# Designing a minibinder for a bacterial hydrogenase maturation protease

A proline sits in a helix on the surface of this bacterial hydrogenase maturation protease, its nonpolar ring flanked in sequence by a threonine and a glutamate. The protease is our target, and a 70-residue minibinder is modelled against this patch.

Target sequence: MIPNQEKNTQPSVLVIGYGNTLRSDDGVGQQVATLVEEWKLPYIRSYAVHQLTPELAAELATVQRAIFIDAYPESTTVQVYPLTDEVPETTNCLGHTSNPRSLLTLAKQVYGVAPAAWWVLIPAVNFDFGEQFSPTTQAAIAVALEKIKQLVSEF

Starting binder: GLEPYVEEYLGRFKRMRPKNMAEAFEAIAILIKQIRREAKQLGLTQDETNEIVRRFVLAAARYQRAVMAQ

Folding the sequences together gives this model.
């Protein structure tokens, strides 16, 4: 066995896209996460999930960076916000419940560490039952992918 | 081992009846604080306490997902 740089090839970035794929634009986080996984970059692990769950805290404790991707009805453009180690909020100042903050807090409580994290918020206008994205949300997918690529790039 | 402690806190979680995942995260946070306080009072080591916390969180999350899938 050669104990060297191979231990540093484990994923250093966790991407989690979440939302309800049966509510039209609310599924866009999952779609973007699926597209990120198709990049096949060994330092990125990308999950598409219905919602954030406490088990994800274990995965967060193993990475240096985390990116949370969600639909966002309060903007017409893709927004990128750094997440902080502040006390969890019961309401999101950005118009969403902050489950990413709760999950990061949990990772710190259980494993003693949490990664640097960002929230990529994709404009969303239609939340009716359905699996089709509105033109607004569809157009934003490419922009979101570019923002994510910037966040996961090493310098 | 530590199984009886994990089952006790899982029981408390179930009795809190969280209605959604946001409430589950909040209940778990409350119970982690209880685990750490009560384990200290019982003289458990930090390693034992950390293991109870980890196993509790996983069990509570699995239970909650199962309940919400119904």
């Amino acid at each position: 066995m050669i104990p060297n740089q191979e231990k540093n090839t484990q994923p250093s970035v966790l991407v989690i896209g979440y939302g309800n794929t049966l509510r039209s634009d609310d599924g866009v986080g999952q779609q973007v996460a699926t597209l990120v996984e198709e990049w096949k970059l060994p330092y990125i692990r990308s999950y598409a999930v219905h919602q954030l769950t406490p088990e994800l805290a274990a995965e967060l404790a193993t990475v240096q960076r985390a990116i949370f991707i969600d639909a966002y009805p309060e903007s017409t453009t893709v927004q990128v916000y750094p997440l902080t180690d502040e006390v969890p909020e019961t309401t999101n100042c950005l118009g969403h419940t902050s489950n990413p903050r709760s999950l990061l807090t949990l990772a710190k409580q259980v494993y003693g560490v949490a990664p640097a994290a960002w929230w990529v918020l994709i404009p969303a206008v239609n939340f009716d039952f359905g699996e089709q994205f509105s033109p607004t949300t569809q157009a934003a997918i490419a922009v979101a992918l570019e923002k994510i690529k910037q966040l996961v790039s090493e310098f | 081992g530590l199984e009886p402690y994990v089952e006790e806190y899982l029981g408390r979680f179930k009795r809190m009846r969280p209605k959604n995942m946001a409430e589950a995260f909040e209940a778990i946070a409350i119970l982690i604080k209880q685990i750490r306080r009560e384990a200290k009072q019982l003289g458990l080591t930090q390693d034992e306490t950390n293991e109870i916390v980890r196993r509790f969180v996983l069990a509570a999350a699995r239970y909650q997902r199962a309940v919400m899938a119904q």

Every structure and every verdict on binding here comes from computation rather than experiment.

At the start, the binder's second helix sets Met21, Phe25 and Ile28 against that proline, Pro54, while binder Arg36 hydrogen-bonds to the backbone of target Gln109. The third helix runs from target Val110 and Tyr111 to target Glu55. Each variant edits the running best, initially this starting design.

## 1. Ala22Pro/Phe25Tyr/Val53Ile

Ala22Pro/Phe25Tyr/Val53Ile is a far poorer predicted binder. Binder Phe25 lies among target Leu52, Thr53, Pro54, Ser102, Leu103 and Leu106. Tyrosine keeps most of these neighbours and hydrogen-bonds to the Leu52 backbone, but loses Thr53. Binder Ile53 meets target Val110 as valine did. The new proline may strain the second helix, or the hydroxyl may fit badly, but neither effect is isolated.

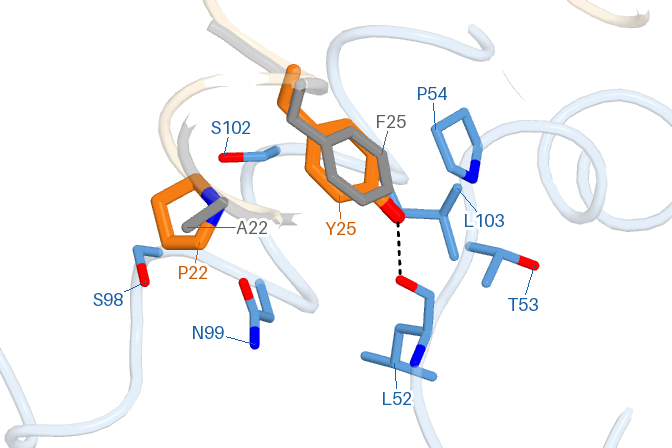
Phe25Tyr and Ala22Pro, with old side chains in gray and new ones in orange, beside target residues in blue, including Leu52, Pro54 and Ser98. Throughout, dashed lines are the polar contacts of just the one model drawn; the discussion ignores those that don't recur across predictions.

## 2. Ile28Thr

Ile28Thr comes out far behind in the prediction. Binder Ile28 rests against target Pro54, and with threonine the binder can no longer be placed reliably. A shorter, more polar side chain probably makes a poor cover for the proline ring.

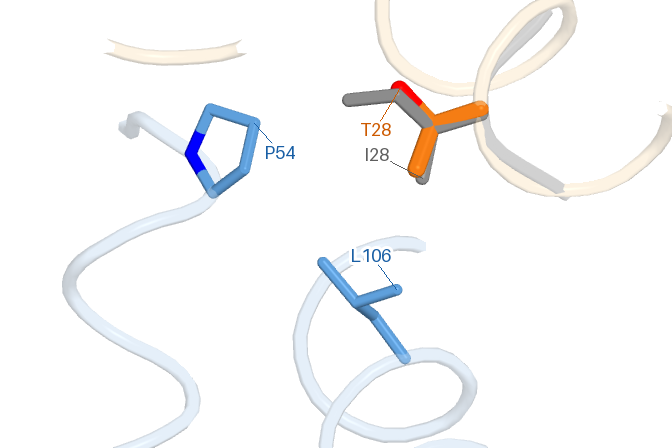
Ile28Thr near target Pro54 and Leu106, with the variant superimposed on the earlier design.

## 3. Val57Asn

Val57Asn leaves predicted binding about the same and is not kept. On the binder's third helix, Val57 touches target Leu106. Asparagine retains that contact, reaches target Pro54 and Val110, and hydrogen-bonds to the Pro54 backbone. The cost of taking an amide out of water may cancel those gains.

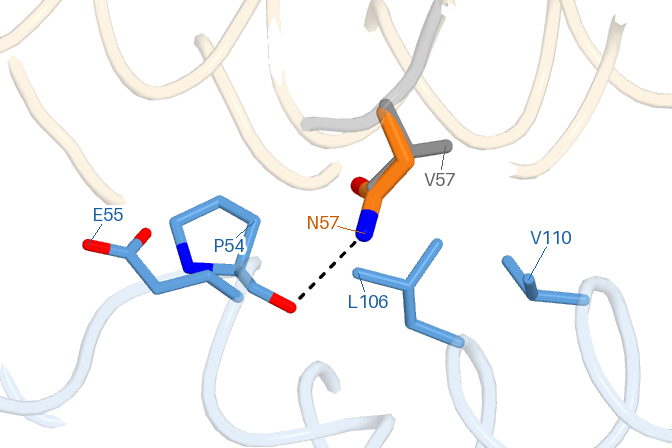
Val57Asn among target Pro54, Glu55, Leu106 and Val110.

## 4. Ile28Trp

With Ile28Trp, the design is expected to be a weaker binder. Tryptophan still meets target Pro54, and the backbone of binder Ala29 gains a hydrogen bond to target Gln109. However, binder Met21 loses target Gln51 and Pro54, and binder Phe25 loses target Leu52. The bulky ring seems to lever its neighbours away.

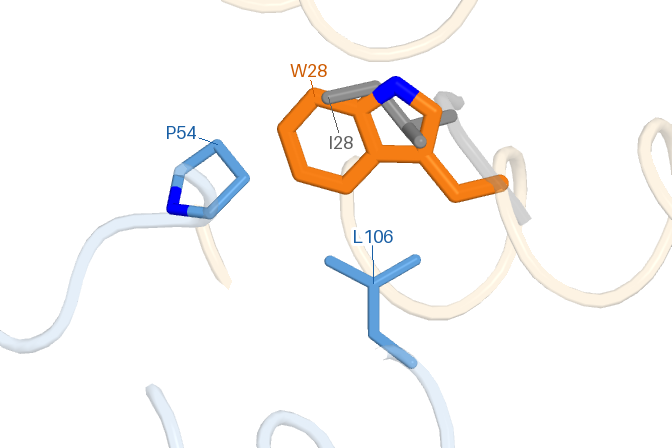
Ile28Trp beside target Pro54 and Leu106.

## 5. Glu26Asp/Ala29Gly/Met68Glu

Glu26Asp/Ala29Gly/Met68Glu comes out ahead in the prediction and becomes the running best. Near the end of the binder's third helix, Met68 only grazes target Gln51, whereas glutamate hydrogen-bonds to it. Binder position 26 makes no lasting contact either way, and position 29 still just brushes target Gln109. Pairing a carboxylate with glutamine's amide is a plausible source of the gain, though the credit belongs to the set.

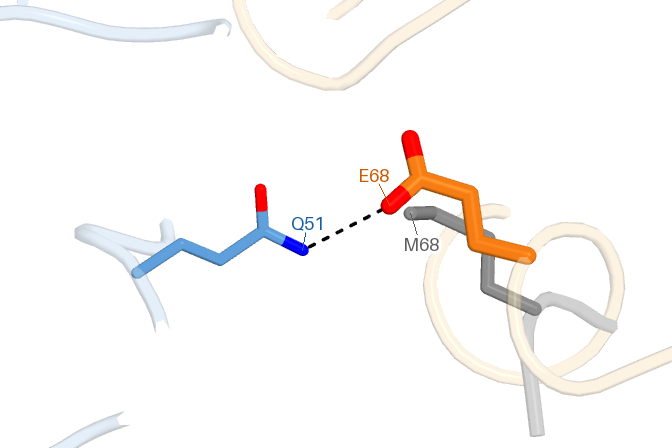
Met68Glu next to target Gln51.

## 6. Phe25Thr

Phe25Thr makes a much poorer predicted binder. The binder's phenyl ring spans target Pro54 and the surrounding leucines, and without it the modelled placement becomes uncertain. Threonine is probably too small and polar to cover this broad, oily patch.

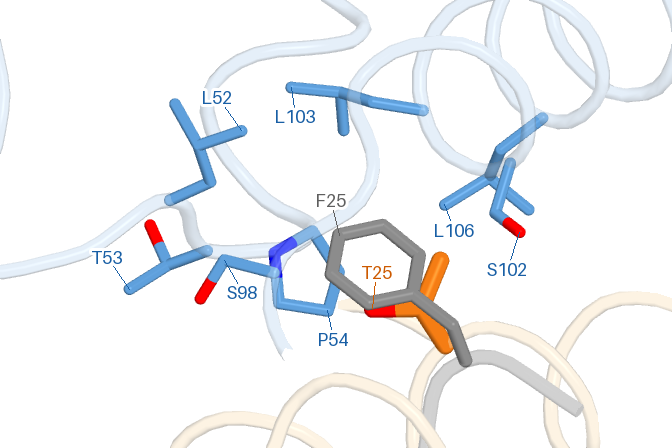
Phe25Thr with target residues including Leu52, Pro54, Leu103 and Leu106.

## 7. Ile28Val

Ile28Val is expected to be a far weaker binder. In place of isoleucine's contact with target Pro54, valine merely skims target Leu106. It is also nonpolar and only one carbon smaller, so reach appears to matter. Together with threonine and tryptophan, it suggests a narrow size window at binder position 28.

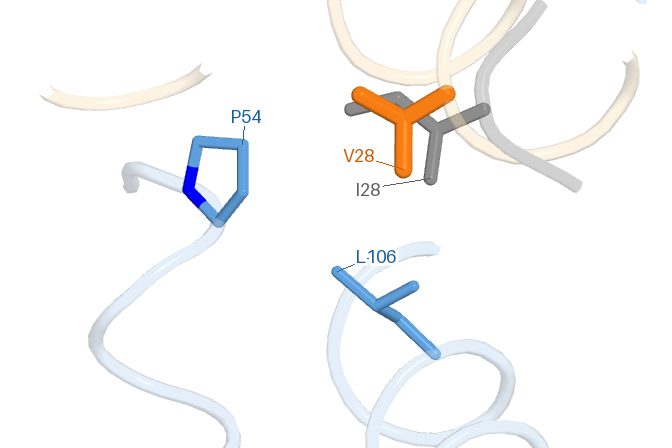
Ile28Val alongside target Pro54 and Leu106.

## 8. Met21Ser/Ile32Leu/Arg65His

The prediction puts Met21Ser/Ile32Leu/Arg65His far behind. In the running best, binder Met21 lies along target Gln51, Thr53 and Pro54, binder Ile32 touches target Gln109, and binder Arg65 forms a salt bridge with target Glu55. The variant has no dependable docked arrangement. Serine lacks methionine's nonpolar length, and histidine is shorter than arginine and mostly uncharged, but any of the edits could contribute.

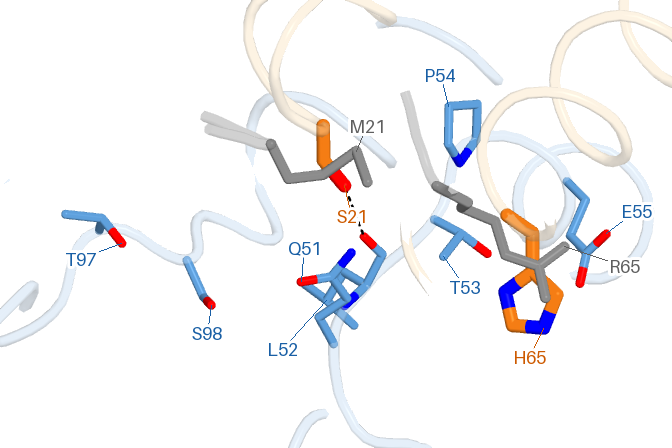
Met21Ser and Arg65His near target residues including Gln51, Thr53, Pro54 and Glu55.

## 9. Val53Glu

Val53Glu is a far poorer predicted binder. Binder Val53 makes a nonpolar contact with target Val110, while glutamate hardly reaches that residue or the adjacent Gln109. Binder Arg54 and Val57 pick up contacts with target Val110 and Pro54, respectively, without making up the loss. A charge probably suits this hydrophobic spot poorly.

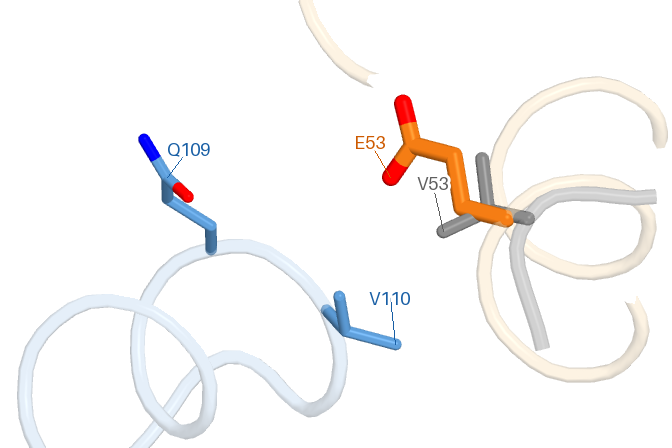
Val53Glu beside target Gln109 and Val110.

## 10. Ala61Ser

Ala61Ser is expected to be a stronger binder and is carried forward. On the binder's third helix, Ala61 nestles against target Pro54 and Glu55. Serine preserves this fit and adds hydrogen bonds to the backbone and side chain of Glu55. Its hydroxyl appears to find polar partners while needing little extra room.

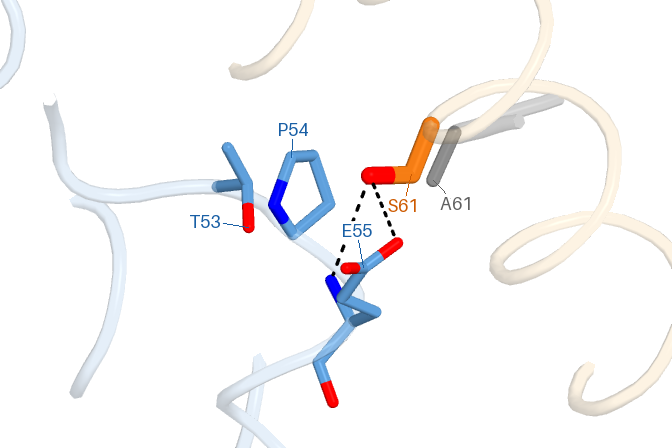
Ala61Ser with target Thr53, Pro54 and Glu55.

## 11. Ser61Asn

Ser61Asn falls far behind in the prediction. Serine's hydrogen bonds to target Glu55 give way to a complex too uncertain to read contacts from. Asparagine can also hydrogen-bond, so its greater size or different geometry is the likely problem.

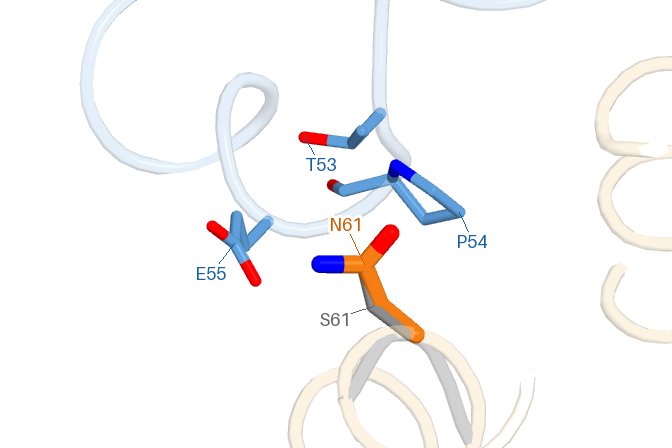
Ser61Asn near target Thr53, Pro54 and Glu55, with the variant overlaid on the earlier design.

## 12. Glu23Lys/Lys33Met/Arg65Lys

Glu23Lys/Lys33Met/Arg65Lys comes out roughly level in the prediction, so the running best stands. Binder Lys65 keeps arginine's contact with target Thr53 and its salt bridge to Glu55, suggesting that either long, positive side chain can serve. Binder position 23 stays off the interface, position 33 gives up a faint touch on target Gln109, and binder Leu58 loses contact with target Glu55.

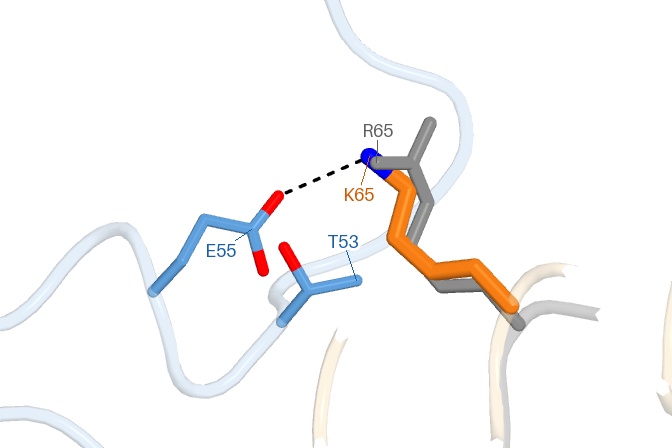
Arg65Lys next to target Thr53 and Glu55.

## 13. Phe25His/Arg54Phe/Val57Arg

Phe25His/Arg54Phe/Val57Arg is expected to be a much weaker binder. Before the edits, binder Phe25 covers the target's leucine patch, binder Arg54 leans on target Val110 and Tyr111, and binder Val57 meets target Pro54 and Leu106. Afterwards, no trustworthy placement emerges. Bringing a polar ring and a bulky charge to a nonpolar surface could explain this, although the edits cannot be separated.

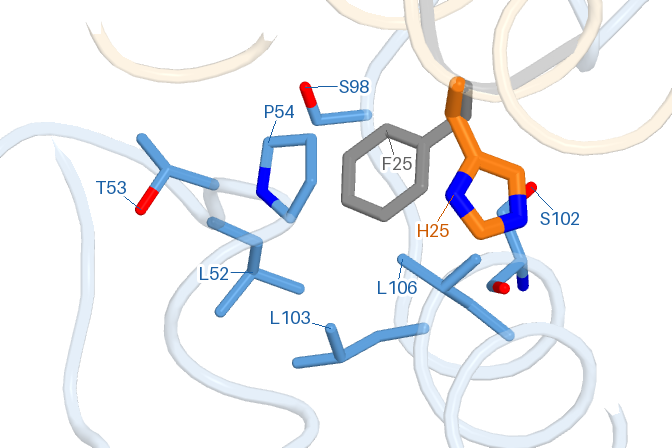
Phe25His near target Leu52, Pro54, Leu103 and Leu106, with the variant superimposed on the earlier design.

## 14. Ser61Arg

Ser61Arg gives a far poorer predicted binder. Arginine could in principle pair with target Glu55, serine's hydrogen-bond partner, yet the binder's position becomes uncertain. As with asparagine, the space beside target Pro54 seems too tight for a side chain much larger than alanine or serine.

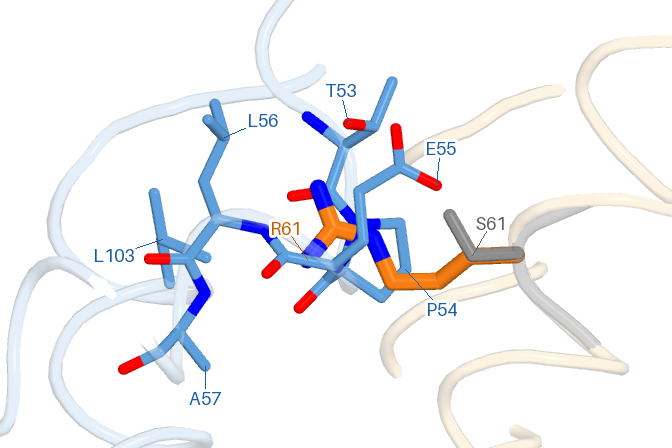
Ser61Arg near target residues including Thr53, Pro54 and Glu55, with the variant overlaid on the earlier design.

## 15. Phe25His/Gly29Ala/Glu68Asp

Phe25His/Gly29Ala/Glu68Asp lands far behind in the prediction. The binder docks differently, with its His25 leaving the leucine patch to touch target Tyr111 and hydrogen-bond to the Val110 backbone. Binder Asp68 lacks glutamate's bond to target Gln51, and binder Ala29 makes no lasting contact. Histidine may anchor the helix less well than phenylalanine, but the other edits could also drive the shift.

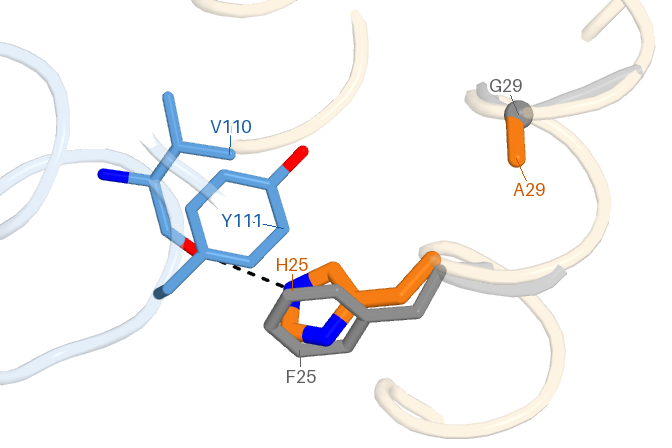
Phe25His and Gly29Ala with target Val110 and Tyr111, the old binder superimposed on the new placement.

## 16. Lys33Pro/Leu58Phe/Tyr63His

Lys33Pro/Leu58Phe/Tyr63His is a better predicted binder and becomes the running best. Binder Phe58 lies against target Glu55 as leucine did, while binder Pro33 and His63 make no consistent target contact. Elsewhere, binder Phe25 now reaches target Ser98, and binder Arg62 gains a salt bridge with target Glu55. The helices may settle a little differently, but no single edit can be credited. Proline usually disrupts helices, and the contacts do not explain why it is tolerated here.

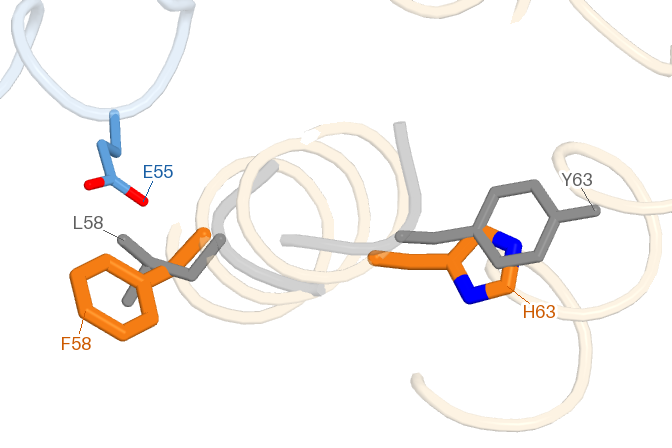
Leu58Phe and Tyr63His with target Glu55.

## 17. Leu31Ile/Ala39Gly/Thr45Ser

Leu31Ile/Ala39Gly/Thr45Ser leaves predicted binding essentially unchanged and is not adopted. Binder positions 31 and 39 lie in the second helix and position 45 in a loop. None engages the target steadily before or after, which probably explains why these modest swaps matter so little.

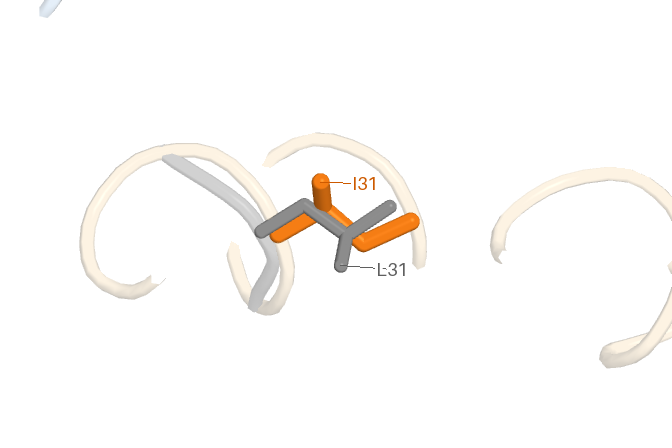
Leu31Ile, with no target residue close enough to draw.

## What this target wants from a binder

The overall best is variant 16, a far better predicted binder than the start. It carries Glu26Asp/Ala29Gly/Met68Glu, Ala61Ser and Lys33Pro/Leu58Phe/Tyr63His.

Final binder: GLEPYVEEYLGRFKRMRPKNMAEAFDAIGILIPQIRREAKQLGLTQDETNEIVRRFVFAASRHQRAVEAQ

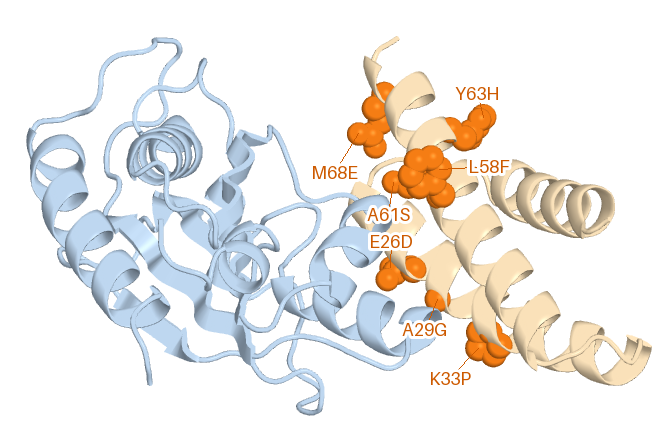
The final complex, with the target in pale blue, the binder in pale orange and side chains that differ from the start as orange spheres.

The predictions favor a closely fitted nonpolar cover over target Pro54 and the nearby leucines. On the binder, that means phenylalanine at 25 and isoleucine at 28, supported by Met21 and Val57, although position 57 also accepts asparagine. At one edge, binder Val53 gives target Val110 a nonpolar partner, while binder Arg54 rests on target Tyr111 and binder Arg36 bonds to the backbone of target Gln109.

Around target Glu55, they favor a small hydrogen-bonding serine at binder position 61. The best design also surrounds that glutamate with its own Phe58 and positive charges at 62 and 65, where lysine appears able to replace Arg65. Its Glu68 offers target Gln51 a hydrogen-bond partner, though this edit is never tested alone.

The predictions argue against shrinking binder Phe25 to a small polar residue, making Ile28 smaller or much bulkier, putting a negative charge at 53, or outgrowing serine at 61. Tyrosine and histidine at 25 also warrant caution, with the caveat that both appear only alongside other edits.